The target was a BspA family leucine-rich repeat surface protein from an unclassified Spiroplasma, possibly a single domain of it.

Target sequence: MPRTIEKVPTQLPSAITSLKNMFTAASKFNQDISCWDVSHVTNMKLMFLGAIAFNQNISHWDVSNVTNMVGMFDLTLFNQSISNWNTAKVTNMMGMFFYNSAFNQDISQWDAHVINMSYMFLTAKAFNQDISPWNVSHVTNMDSMFEEATSFNKDLSHWNINQVIEHDDFDSDAGFDSLSKLPHFKK

Starting minibinder sequence: MELDEMSDEQLIDYLNNDQDDFDKLITPIQMKNMEKFKKKSTDKEVEEYFKELVKATEKQYEKLKKR

A model of the two together, with the target as the first chain:
Amino acid sequence: MPRTIEKVPTQLPSAITSLKNMFTAASKFNQDISCWDVSHVTNMKLMFLGAIAFNQNISHWDVSNVTNMVGMFDLTLFNQSISNWNTAKVTNMMGMFFYNSAFNQDISQWDAHVINMSYMFLTAKAFNQDISPWNVSHVTNMDSMFEEATSFNKDLSHWNINQVIEHDDFDSDAGFDSLSKLPHFKK
Amino acid sequence: MELDEMSDEQLIDYLNNDQDDFDKLITPIQMKNMEKFKKKSTDKEVEEYFKELVKATEKQYEKLKKR
């Protein structure tokens, strides 16, 4: 078995501003890092990509300065509450839960100014939380956002999608039980 | 691998300054696999995605050992 990160300091030095790729492919990592002070971090891109064992409670992390969450939980089984995360500065959530078969936590309160939501729930087979309250008015890319999200069945018909340019395969093989629940994409 | 024996200075340098080359390896792997899954996916393709990630991370960990 290749060696991957298994142990980290119990405290995160305050000068750390990036956690990008830190636990990529760290398939055995599951240390309790709930105490980490991430308040100075701006970049969490691909932080847990392929960290298939990671499922620690990080609900109290101060993510208010993070701008990039691209693929943060891609190829994981992460399923802990992150409902209270302040996502207001996040602009890119591309693939954030791509191929996460376990995630189904309430994220309806997130107030992100996201530009890119492409692939966000591609093959996220458990996800079915009501995200209709999200402000998606600045999103430009929703390609494959719910493709193969086989459990997802919430009404998104009132989303303001006026800025969306890309939406190929938005709901291919998704769990929507009626076309009336889809956003009214322009052709 | 165990990062808890690094000094704060070493850890700050590793995370803030020493991830750009690694990100250049990982980002294309993630992008390619999202495009594959968009069109179709199989259990074999998922396993290959993970194997690609492991290969890229081995280079990063060998660099860390040299510290």

The structures and binding effects described here, however plausible, were computed rather than measured.

## Round 1: P28A and Q30F

Both edits fell in the binder's second helix, where P28 had no steady target contact and Q30 lay against target L46 and hydrogen-bonded to D74. Following these edits, the binder was predicted to bind more tightly, and it became the parent sequence for further editing. F30 traded the hydrogen bond for broader packing on target L46, V70, G71, D74 and F98, a largely nonpolar patch suited to a ring. A28 made no steady contact, but replacing proline may have steadied the helix, so either edit could have contributed.

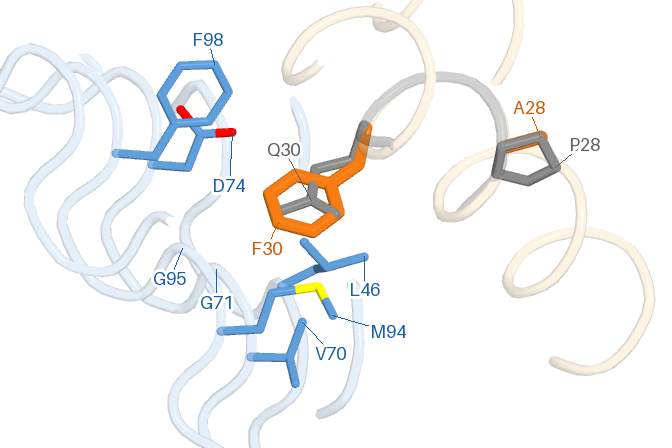
Q30F and P28A near target L46, V70, G71, D74 and F98, with old side chains gray, new ones orange and target residues blue. These views use one predicted model apiece and draw its polar contacts as dashes; the text counts only contacts that most of the models share.

## Round 2: T27S and K40N

Binder T27 packed against and hydrogen-bonded to target K45, while loop residue K40 formed a salt bridge with target D173. The variant was classified as neutral in predicted affinity and was not kept. S27 preserved the hydrogen bond, and N40 only grazed target E148 and D173. The threonine methyl and the salt bridge therefore appeared dispensable.

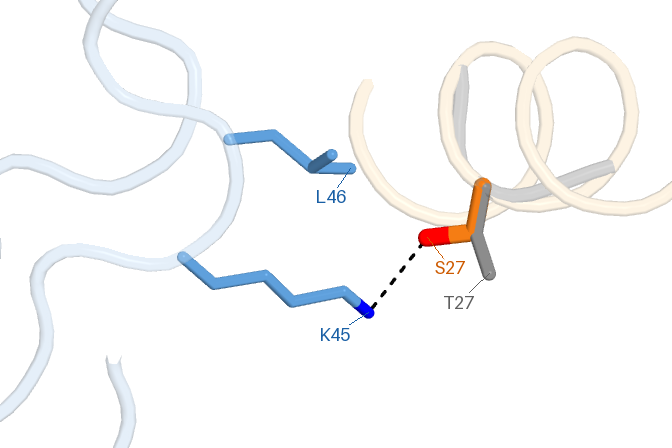
T27S beside target K45 and L46.

## Round 3: L15F and L53N

Binder L15, in the first helix, rested on target I16 and M22, and L53, in the third, on target T24 and L49. With these edits, the modelled association deteriorated sharply, and the parent sequence stood. No reliable pose emerged, leaving the cause uncertain. Phenylalanine may have crowded its site, or asparagine may have been too polar to replace leucine.

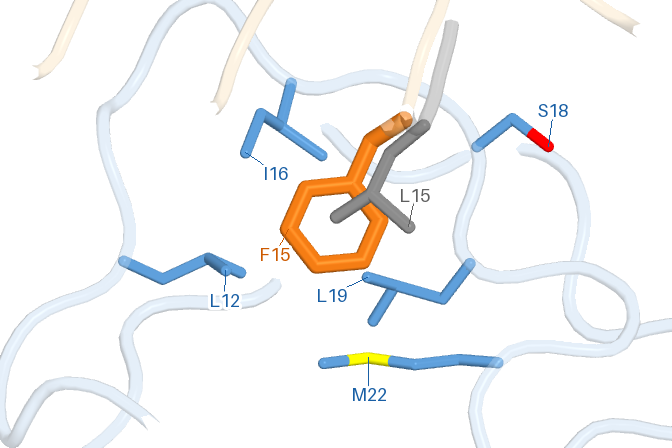
L15F near target I16, L19 and M22.

## Round 4: L3Y and F37L

In the binder's N-terminal loop, L3 touched target I5 and paired its backbone with K7. Binder F37, in the second helix, lay on target F98 and Y99. The variant showed a gain in predicted affinity and became the parent sequence. Y3 kept those contacts, reached target V8, M22 and F23, and hydrogen-bonded to the M22 backbone, while binder E2 gained contacts with target I5 and E6. L37 retained only target F98. Tyrosine's ring and hydroxyl offered the likelier explanation, although neither edit was tested alone.

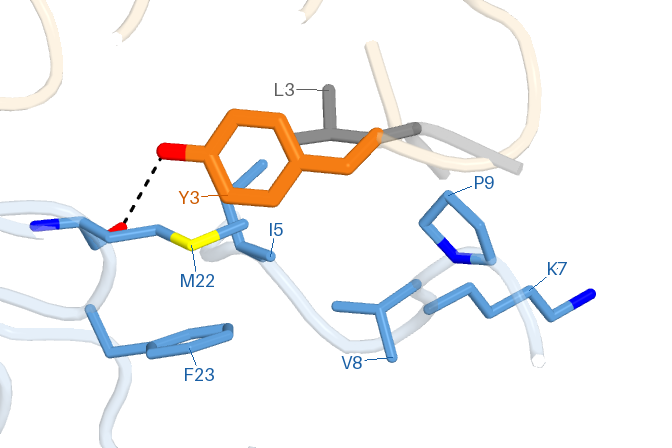
L3Y among target I5, K7, V8, M22 and F23.

## Round 5: D23Y and E58R

Binder D23 formed salt bridges with target K20 and K45 and a hydrogen bond with N21, while binder E58 rested on target P2. Following these edits, the binder was expected to bind far less tightly, and they were discarded. The complex could not be modelled with confidence. Removing a carboxylate from between two lysines was a plausible cause, but the arginine may also have hurt.

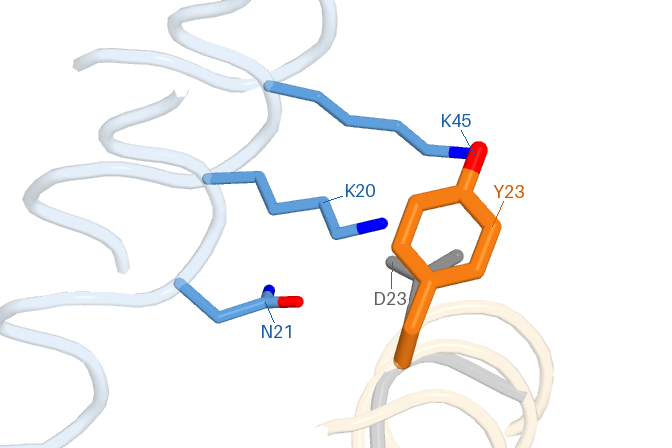
D23Y beside target K20, N21 and K45.

## Round 6: I12T and M34I

Binder I12 contacted target P13, A15 and I16, and binder M34 contacted target M94, F98 and Y119. The pair was classed as neutral in computed affinity, leaving the parent sequence unchanged. T12 lost target P13 and I34 lost target M94, but each kept its other partners. Partial coverage of these nonpolar patches apparently sufficed.

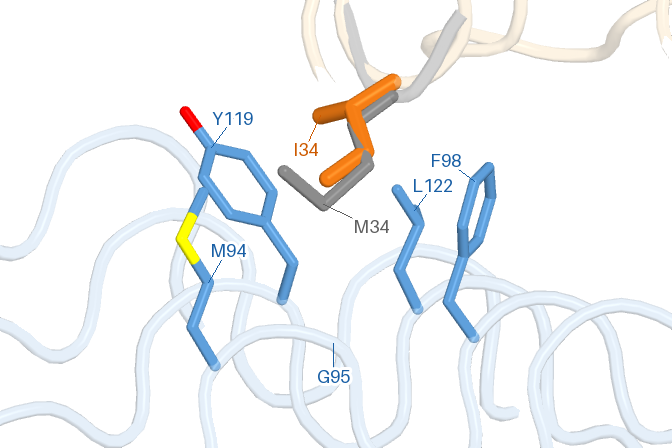
M34I near target M94, F98 and Y119.

## Round 7: Y3E and L15V

Binder Y3 and L15 both packed on target M22, with Y3 also covering I5, V8 and F23, and L15 covering I16. With these edits, the predicted association weakened, and the variant was set aside. E3 made only a backbone hydrogen bond to target T4, V15 no longer reached M22, and the binder's N-terminal contacts shifted. A charged residue and a shorter one probably covered this hydrophobic surface less well.

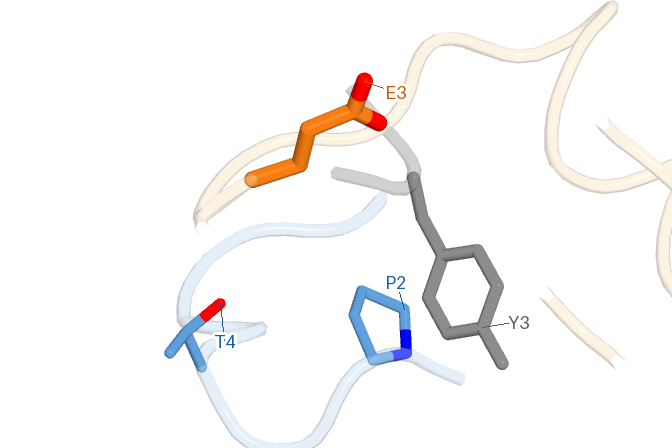
Y3E near target P2 and T4, with the old binder laid onto the new pose.

## Round 8: I12L and K40E

Binder I12 spanned target P13, A15 and I16. K40 in this parent sequence lay against target E148 and hydrogen-bonded to it through the backbone. The variant showed a loss in predicted affinity and was dropped. L12 lost target A15, and E40 had no steady contact. Since neutral asparagine had been tolerated at position 40, repulsion from the acidic target surface was a reasonable suspect, though leucine's different shape could also have mattered.

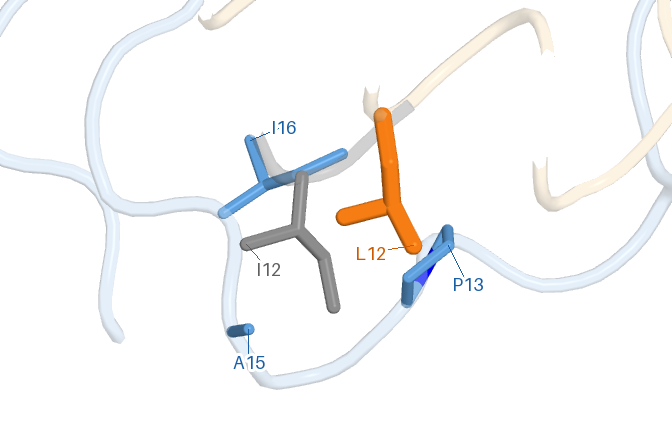
I12L beside target P13, A15 and I16.

## Round 9: K40N and E58D

These edits replaced binder K40, which touched target E148, and E58, which touched target P2. Following them, the binder was predicted to bind about as tightly as the parent sequence, which was retained. N40 had no lasting contact, and D58 merely brushed target P2 and R3. Neither original contact seemed essential.

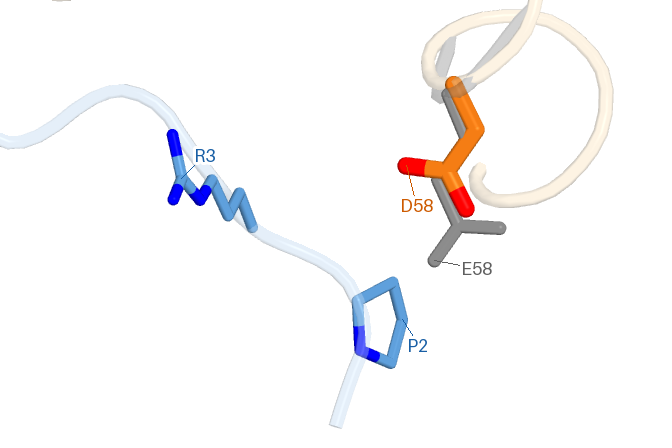
E58D near target P2 and R3.

## Round 10: M34S and Y49I

Binder M34 sat on target M94, F98 and Y119. Y49, in the binder's third helix, packed on target D74 and L75 and hydrogen-bonded to D74. The pair was classified as strongly reducing predicted affinity and was rejected. S34 kept only target Y119, and I49 had no steady partner. Serine probably lacked the nonpolar bulk that methionine or isoleucine supplied at position 34, while I49 lacked tyrosine's reach and hydroxyl.

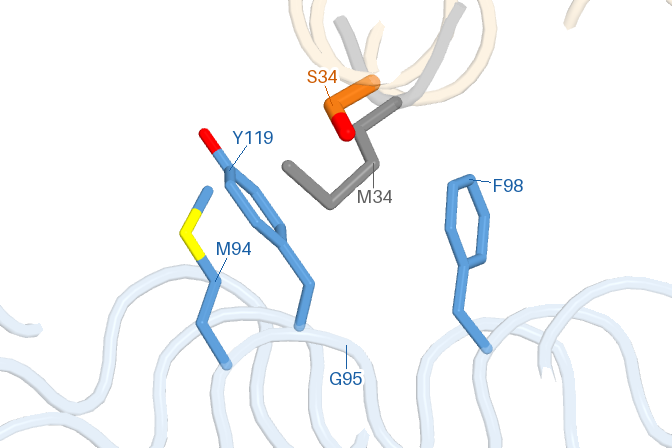
M34S near target M94, F98 and Y119.

## Round 11: Y3Q and K38E

Binder Y3 covered the patch around target M22. Loop residue K38 packed on target Y119 and E147, hydrogen-bonded to S144 and formed a salt bridge with D169. With these edits, the modelled association deteriorated greatly, and neither was kept. Q3 scarcely reached target K7. E38 still bonded to target S144 but placed negative charge near E147 and D169. Lost packing and charge repulsion probably both contributed.

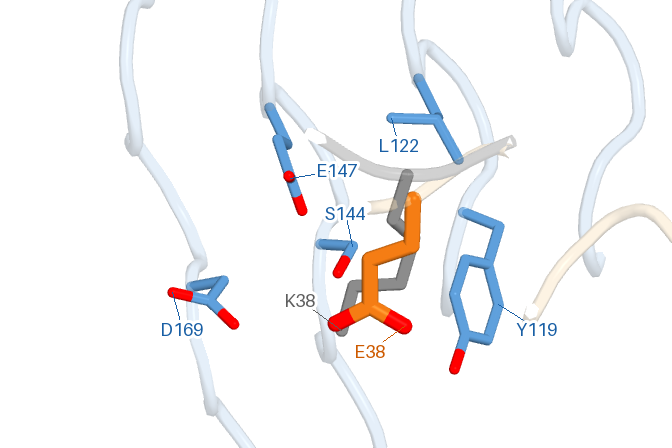
K38E among target Y119, S144, E147 and D169.

## Round 12: K38A and S41L

In the same binder loop, K38 paired with target D169 and S144, and S41 hydrogen-bonded to target Y99. The variant showed a large loss in computed affinity, so the parent sequence remained. A38 only skimmed its surroundings, L41 made no steady contact, and binder E35 and K39 lost hydrogen bonds to target Y119 and E147. The loop thus seemed to depend on its polar contacts, even when no repelling charge was introduced.

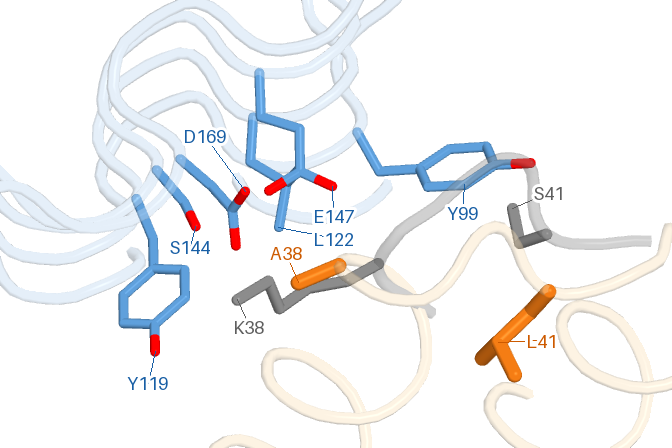
K38A and S41L near target Y99, Y119, S144, E147 and D169.

## Round 13: L15D and F50L

Binder L15 lay on target I16 and M22, and binder F50 on target G50. Following these edits, the binder was predicted to bind much less tightly, and they were not carried forward. D15 kept only target I16, while L50 moved to target L75. Placing a carboxylate on a hydrophobic surface was probably costly. Phenylalanine, valine and aspartate at position 15 had each accompanied a predicted loss, suggesting a close fit for leucine, though each came with a second edit.

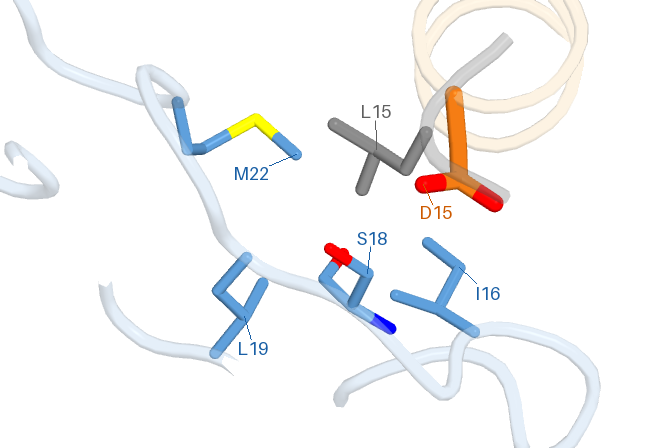
L15D near target I16, L19 and M22.

## Round 14: N16V and K39A

Binder N16 hydrogen-bonded to the backbone of target A15, T17 and S18 and packed on I16. Binder K39 bonded to target E147 through its own backbone. The pair was classed as greatly lowering predicted affinity and was discarded. V16 made only glancing contact with target I16, whereas A39 kept its backbone bond. This pointed to the loss of asparagine's amide, although removing a positive charge near target E147 may have added to the cost.

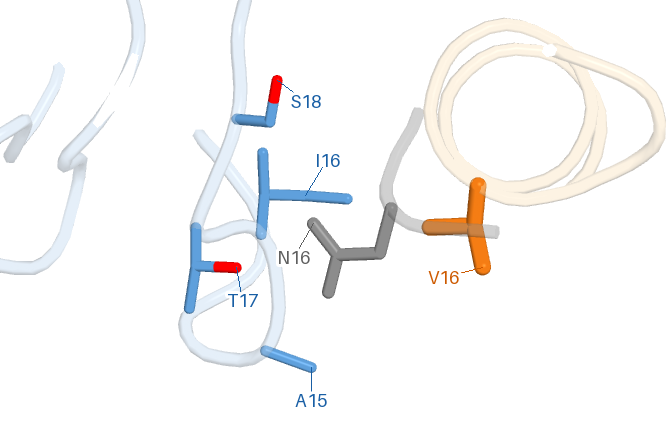
N16V beside target A15, I16, T17 and S18.

## Round 15: K39I and E58V

Binder K39 held its backbone hydrogen bond to target E147, and binder E58 lay against target P2. With these edits, the predicted association deteriorated severely, and the parent sequence was kept. No dependable pose was obtained, and the modest original contacts did not explain so large an effect.

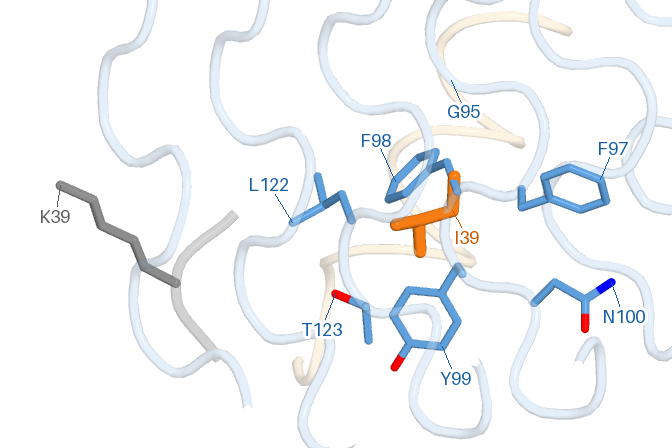
K39I near target F98, Y99 and L122, with the variant laid onto the earlier design's pose.

## What the predictions favored

The best design was the parent sequence from round 4, carrying L3Y, P28A, Q30F and F37L. It was predicted to bind far better than the starting design, with a confidently modelled interface.

Final sequence: MEYDEMSDEQLIDYLNNDQDDFDKLITAIFMKNMEKLKKKSTDKEVEEYFKELVKATEKQYEKLKKR

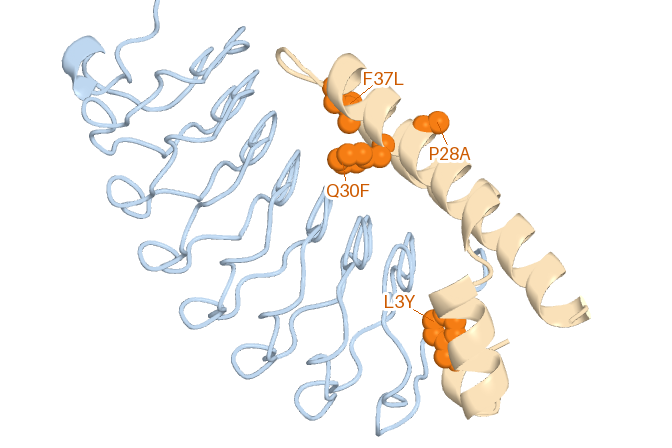
The final complex, with the target pale blue, the binder pale orange and side chains that differ from the start shown as orange spheres.

Because the edits came in pairs, preferences at single positions remained inferences. The predictions favored tyrosine at binder position 3 and leucine at 15 around target M22, phenylalanine at 30 against target L46 and V70, and a sizeable nonpolar residue at 34 against target F98 and Y119. Among polar contacts, they favored binder N16 against the target backbone at A15 to S18, D23 between target K20 and K45, Y49 at target D74, K38 at target D169 and S41 at target Y99.

Conservative changes at binder positions 27 and 58 were tolerated, as were T12 and N40. The predictions disfavored polar or undersized residues on the hydrophobic patches, negative charge facing target E147, E148 and D169, and nonpolar replacements for the side chains that held the main hydrogen bonds and salt bridges.